# A nanobody interface on the R3H domain of human PARN

The binder covers the face of a helix, the edge of a neighboring β-strand and the loop between them on the R3H domain of human poly(A)-specific ribonuclease (PARN). This surface combines exposed aromatic rings, basic side chains and backbone groups open to hydrogen bonding. All structures and outcomes here are computed predictions, and no binding has been measured.

Target sequence: KKFIDQVVEKIEDLLQSEENKNLDLEPCTGFQRKLIYQTLSWKYPKGIHVETLETEKKERYIVISKVD

Starting nanobody: EVQLVESGGGVVQPGGSLRLSCAASGFTLSDYAMYWYRQAAGIERELIAAILIGGDTYYVDSVKGRFTISRDNSENTMYLQMNSLRAEDTGLYYCARLNDDDDDGAPLSGYEYSWGQGTLVTVSS

Here is the predicted structure of the unmutated complex.
Amino acid sequence: KKFIDQVVEKIEDLLQSEENKNLDLEPCTGFQRKLIYQTLSWKYPKGIHVETLETEKKERYIVISKVD
Amino acid sequence: EVQLVESGGGVVQPGGSLRLSCAASGFTLSDYAMYWYRQAAGIERELIAAILIGGDTYYVDSVKGRFTISRDNSENTMYLQMNSLRAEDTGLYYCARLNDDDDDGAPLSGYEYSWGQGTLVTVSS
């Protein structure tokens, strides 16, 4: 059910991978991105960088990368 | 345009209680994740409590059971009820709003917050 639980699961996989440094999420609605940011800010206040990028079609998506 | 104004700080003895308020303007408070942070002298601000979109609340262990975060959407105000105060709770208390990438139309680069000015809580015997 929970869209956010799936995102967290993907981030946990990223954090345990030695090879992958970034995770690009599928484009989603502004409200969905808002929910992602709120969850990640509490669960992962450090250790990741979260940013919003935009495709040429003006679709916004979130990219998570490992830091430190 | 976005403004957060904390109030309710003061001097209280150990074991006492205070209720902090965070009045929000320029946005609807319930549409955003909202936080209380505190800062003691000489250290970084620390997150202590959160109330998320949808109303779920979270607390760090050091305040769990003693502090309660809440909001009154009709007043566009968030509160922090602080009970059983201890000397280590002394500090400047801030409310914060987690910004999103729909604010002003610009994509975010990192977690960004809007902050209040803080309200001072002093717990001393």
């Amino acid at each position: 059910k929970k869209f956010i639980d799936q995102v967290v699961e993907k981030i946990e996989d990223l954090l345990q991978s030695e090879e992958n440094k970034n995770l690009d999420l599928e484009p989603c609605t502004g409200f969905q991105r808002k929910l992602i940011y709120q969850t990640l800010s509490w669960k992962y206040p450090k250790g990741i960088h979260v940013e919003t990028l935009e495709t040429e079609k003006k679709e916004r998506y979130i990219v998570i990368s490992k830091v430190d | 345009e976005v403004q957060l104004v904390e109030s309710g700080g003061g001097v209280v003895q150990p074991g006492g209680s205070l209720r902090l308020s965070c009045a929000a303007s320029g946005f609807t408070l319930s549409d955003y994740a909202m936080y209380w942070y505190r800062q003691a002298a000489g250290i970084e601000r620390e997150l202590i409590a959160a109330i998320l979109i949808g109303g779920d609340t979270y607390y760090v262990d050091s305040v769990k059971g003693r502090f309660t975060i809440s909001r009154d959407n009709s007043e566009n105000t968030m509160y922090l009820q602080m009970n059983s105060l201890r000397a280590e709770d002394t500090g400047l208390y801030y409310c914060a709003r987690l910004n999103d990438d729909d604010d002003d139309g610009a994509p975010l680069s990192g977690y960004e917050y809007s902050w209040g000015q803080g309200t001072l809580v002093t717990v001393s015997s």

Residues are numbered sequentially along each chain, not by an antibody scheme. In the starting model, CDR1 and CDR2 lie against the target helix from K34 to W42, while CDR3 reaches across to the strand at V50 and T52. Each variant is made from the working design, the best so far, which is initially the starting nanobody.

## The strand edge and the helix face

L108R/G110T changes CDR3 residues that pair with the target strand. Binder L108 rests on target Y37 and shares a backbone hydrogen bond with T52, and binder G110 pairs likewise with target V50. The variant is predicted to bind worse. The pairing survives and the threonine adds a hydrogen bond to target H49, but the arginine gives up the packing on Y37 and sits near target R60. Charge repulsion or the loss of glycine could be responsible.

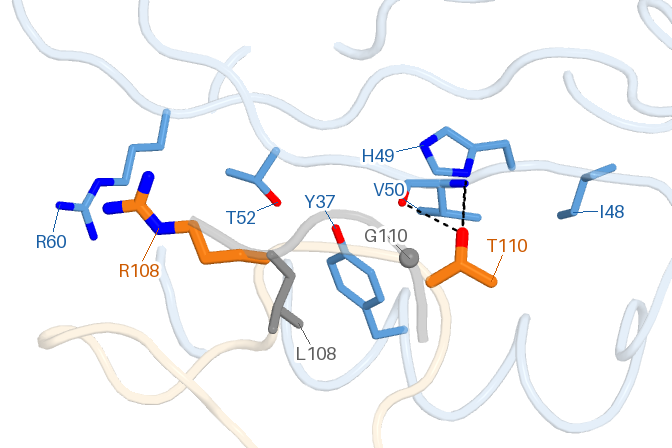
L108R/G110T near target Y37, H49, V50, T52 and R60, with old side chains in gray, new ones in orange and target residues in blue. These views use one predicted model apiece and draw its polar contacts as dashes; the text goes by what most predictions agree on, which may be fewer bonds.

Y58M/Y111Q replaces a CDR2 tyrosine that leans on target W42 and a CDR3 tyrosine nestled among target Y37, L40, S41, P45 and V50, where it hydrogen-bonds to the backbone of L40 and Y44. Predicted affinity is about the same, and the variant is not kept. Methionine still meets W42, but glutamine finds no lasting partner and the binder shifts. New contacts, including a salt bridge from binder D56 to target K2, may offset the loss.

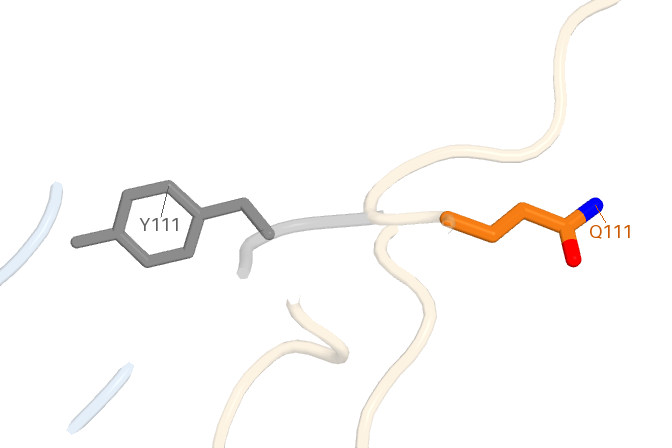
Y111Q, with the old binder overlaid on the new pose.

In Y32E/L98S, the original CDR1 tyrosine lies against target K34 and the CDR3 leucine against target Y37 and Q38. The pair is expected to reduce affinity sharply. No reliable bound arrangement emerges, so new contacts cannot be assigned. Smaller, polar side chains plausibly remove nonpolar cover from the helix, though neither mutation can be singled out.

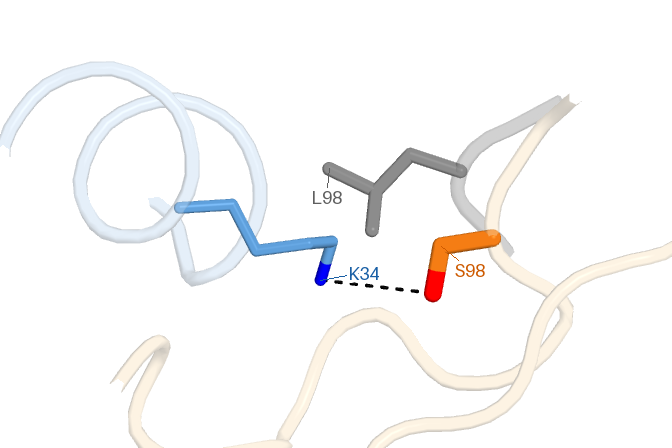
L98S and target K34, with the old binder overlaid on the new pose.

I53H/L108W alters the CDR2 isoleucine that touches target K34, L35 and Q38, along with the CDR3 leucine on target Y37. Predicted affinity is lower. Histidine hydrogen-bonds to Q38 but no longer reaches K34 or L35, and tryptophan lies against target T52 and R60 instead of Y37. Binder D100 also loses its salt bridge to K34. The aliphatic side chains may simply fit the helix better.

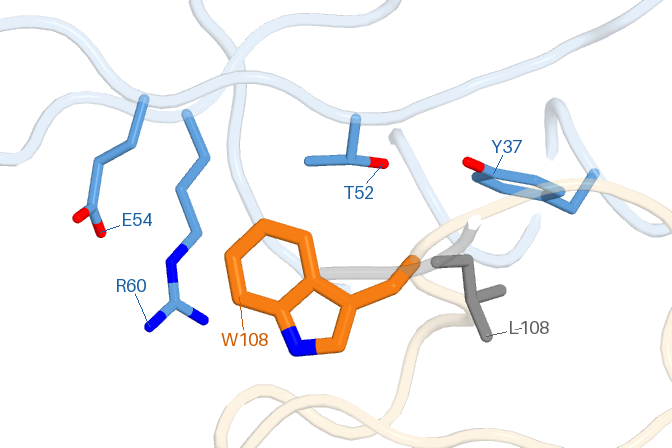
L108W beside target Y37, T52, E54 and R60.

## CDR3 between the helix and the sheet

P107D/Y113I replaces a CDR3 proline resting on target T52 and R60 and a tyrosine that only grazes target S41. The change is predicted to be harmful. Neither new residue holds a contact, and the aspartate forms no salt bridge with R60. A likely lesson is that an opposite charge nearby does not guarantee an ion pair.

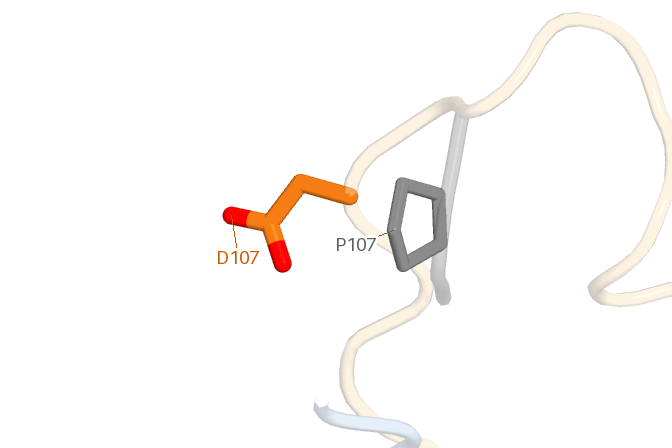
P107D, with the old binder superimposed on the new pose.

G110S alone adds a small side chain where the binder backbone pairs with target V50. This variant is predicted to bind worse. Serine keeps the pairing and adds hydrogen bonds to target H49 and the V50 backbone, yet binder D31, Y32 and D100 lose contacts with target K34. Glycine may allow a loop geometry that seats the binder on strand and helix together.

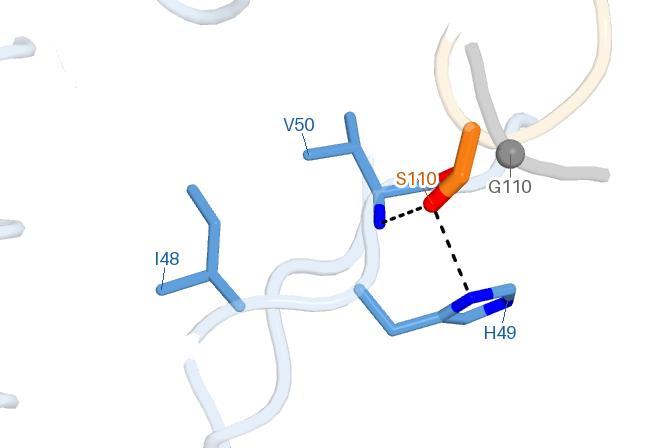
G110S beside target I48, H49 and V50.

Y58H/P107L changes the CDR2 tyrosine on target W42 and the CDR3 proline on target T52 and R60. It is expected to enhance affinity slightly and becomes the working design. Histidine stays on W42, while leucine keeps the proline's contacts and extends to target E54. Binder S109 gains a hydrogen bond to target H49, and binder D102 loses its salt bridge to target R33. A subtly reseated CDR3 may help, but either mutation could supply the gain.

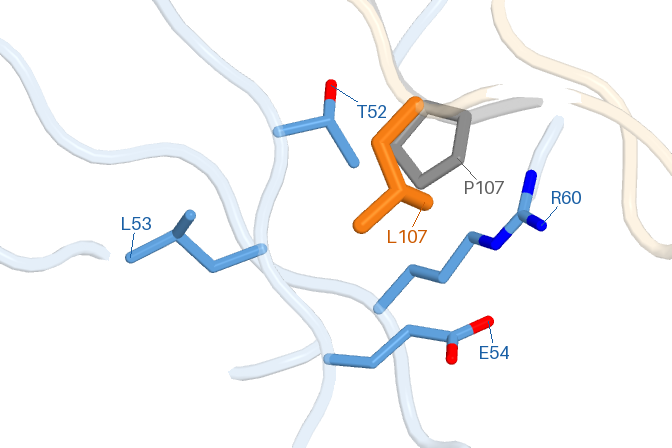
P107L beside target T52, L53, E54 and R60.

L98T/D101W replaces the CDR3 leucine on target Y37 and Q38 and an aspartate that forms a salt bridge with target R33 and a hydrogen bond with T52. Predicted affinity is far lower. Threonine makes no stable contact, and tryptophan meets Y37 without replacing those polar bonds. Binder L108 comes off Y37, and binder D100 off target K34. Lost packing and lost charge pairing probably both contribute.

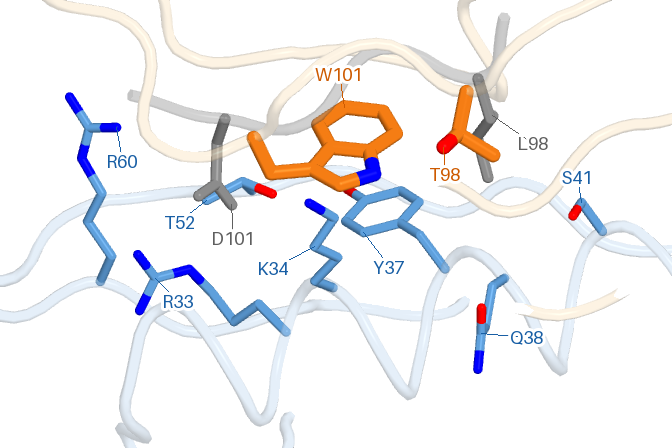
L98T/D101W among target R33, K34, Y37, Q38, T52 and R60.

D31L/L107S changes a CDR1 aspartate whose backbone hydrogen-bonds to target K34, and the new leucine over target T52, E54 and R60. The pair is predicted to be harmless but is not carried forward. The backbone bond persists, as it needs no particular side chain, while serine only brushes T52 and R60. Either bulk at 107 matters little, or gains such as binder I53 meeting target F31 compensate.

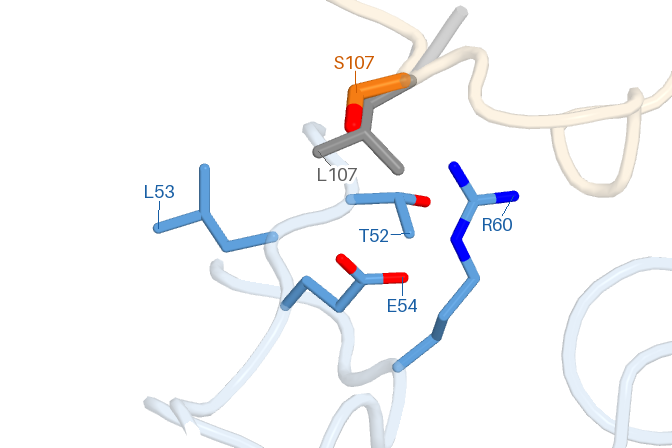
L107S with target T52, L53, E54 and R60.

## CDR2 around target W42

L52F/A106D enlarges a CDR2 leucine that touches target Q38 and replaces a CDR3 alanine that has no regular partner. The variant is predicted to bind better, and both mutations enter the working design. Phenylalanine spans target Q38, T39 and W42, whereas aspartate just skims target R60. Broader coverage of the helix by the flat ring is the likelier cause, although it is not tested alone.

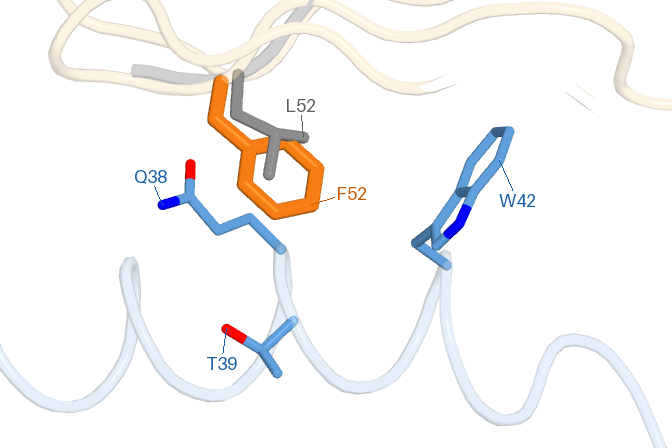
L52F beside target Q38, T39 and W42.

H58K exchanges the binder histidine lying on target W42 for lysine. Predicted affinity is essentially unchanged, so histidine stays. Lysine also rests on W42, presumably through its methylene chain, which suggests that this contact does not require a ring.

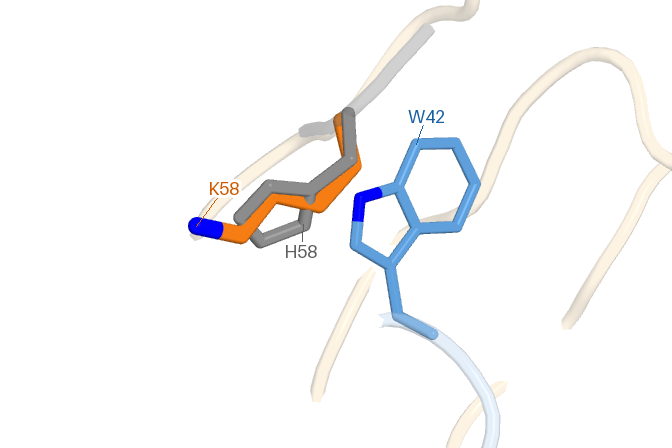
H58K beside target W42.

H58K/E112K repeats that exchange at target W42 and reverses the charge of a CDR3 glutamate with no lasting target contact. This is expected to leave affinity about where it is, and neither mutation is kept. Binder K58 again meets W42, while K112 remains unengaged, which probably explains why its charge matters little.

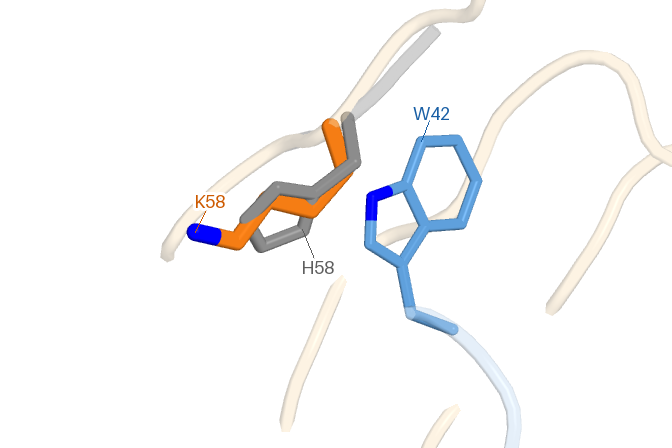
H58K in the double variant, with target W42.

## CDR3 from the loop pocket to the strand, and the CDR2 flank

Y111F/E112I removes the hydroxyl from the binder tyrosine that bonds to the backbone of target L40 and Y44, and replaces the unengaged glutamate beside it. The combination is predicted to be harmful. Phenylalanine sits among target L40, S41, I48 and V50 without those bonds, and isoleucine finds no partner. A ring that occupies the pocket without satisfying its backbone groups may be costly. However, the shifted Y111Q variant manages without tyrosine, and E112I could contribute.

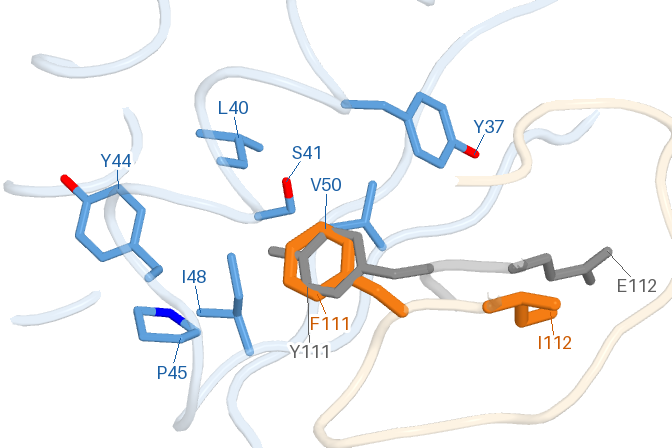
Y111F/E112I with target L40, S41, Y44, P45, I48 and V50.

D106Q neutralizes the CDR3 aspartate at the fringe of target R60. Predicted affinity is slightly higher, and the mutation joins the working design. Glutamine touches R60 just as lightly, so the contacts do not explain the gain.

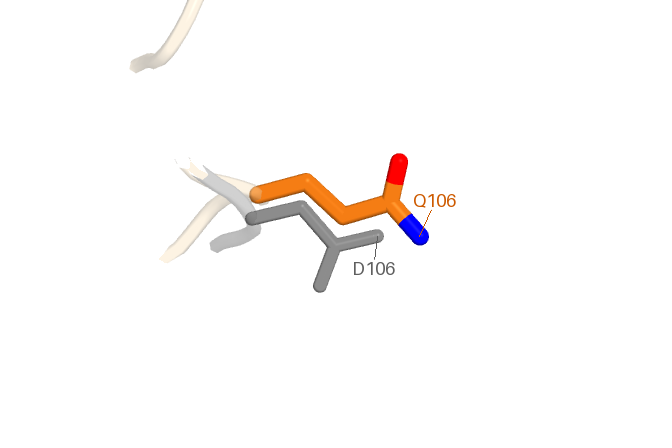
Close-up of D106Q on the binder.

H58V/L107Y changes the binder histidine on target W42 and the leucine now resting on target T52 and R60. It is expected to reduce affinity. Valine still meets W42, but binder V60 loses that ring and binder F52 loses target T39. Tyrosine moves to target L53 and E54, hydrogen-bonding to the latter. Looser packing on the helix or a poor fit of the larger ring may outweigh the new bond.

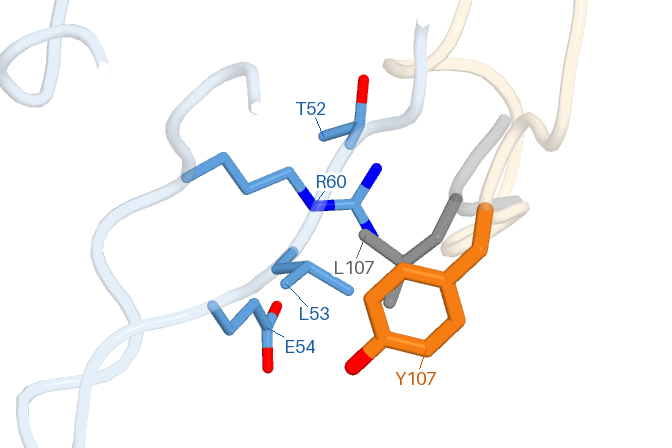
L107Y beside target T52, L53, E54 and R60.

F52L/G110M reverts the CDR2 phenylalanine spanning target Q38, T39 and W42 and replaces the glycine paired with target V50. The variant is predicted to bind far worse. Leucine no longer reaches T39, and binder L47 and A50 come away from W42, although methionine keeps the pairing and lies against target H49 and V50. Both mutations probably contribute, given the earlier results at these positions.

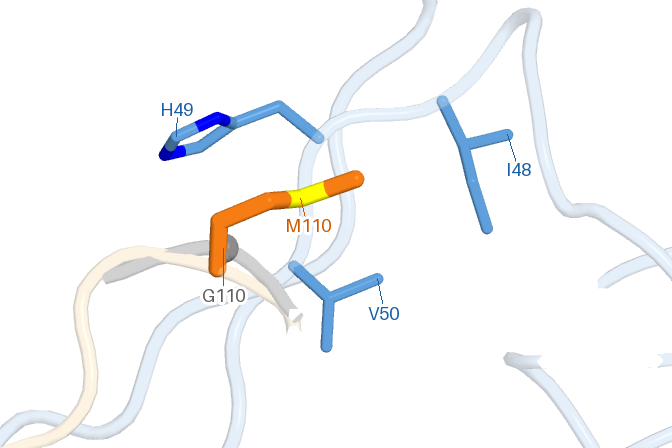
G110M beside target I48, H49 and V50.

## The interface as a whole

The best design carries L52F/Y58H/A106Q/P107L. It is predicted to bind far better than the starting nanobody, and its interface is modelled with confidence.

Final sequence: EVQLVESGGGVVQPGGSLRLSCAASGFTLSDYAMYWYRQAAGIERELIAAIFIGGDTHYVDSVKGRFTISRDNSENTMYLQMNSLRAEDTGLYYCARLNDDDDDGQLLSGYEYSWGQGTLVTVSS

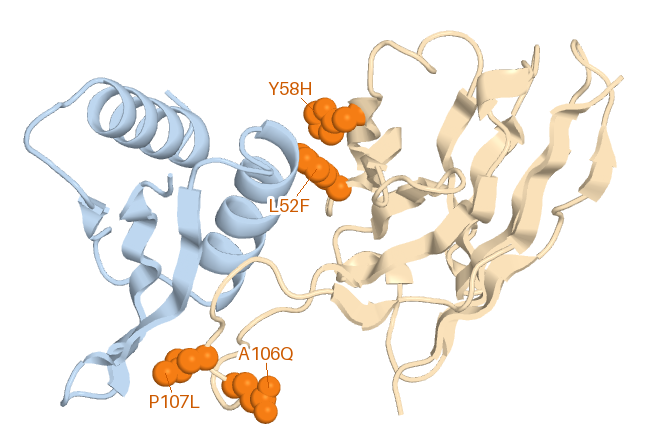
The final complex, with the target in pale blue, the binder in pale orange and side chains that differ from the start as orange spheres.

On the target helix, the predictions favor nonpolar cover: an aromatic ring at binder position 52 across target Q38, T39 and W42, and aliphatic side chains at 53, 98 and 108 around target K34, Y37 and Q38. They also favor keeping acidic residues at 100 and 101 opposite target K34 and R33 and, in this pose, tyrosine at 111. Most of these preferences rest on paired mutations or retained contacts. Single mutations support glycine at 110, where CDR3 pairs with the strand, and slightly favor glutamine over aspartate at 106.

Binder positions 31, 58, 107 and 112 tolerate some substitutions. The predictions disfavor a side chain at 110, small polar residues at 98, and arginine or tryptophan at 108. A new local hydrogen bond appears to be a poor trade when contacts along the target helix are lost with it.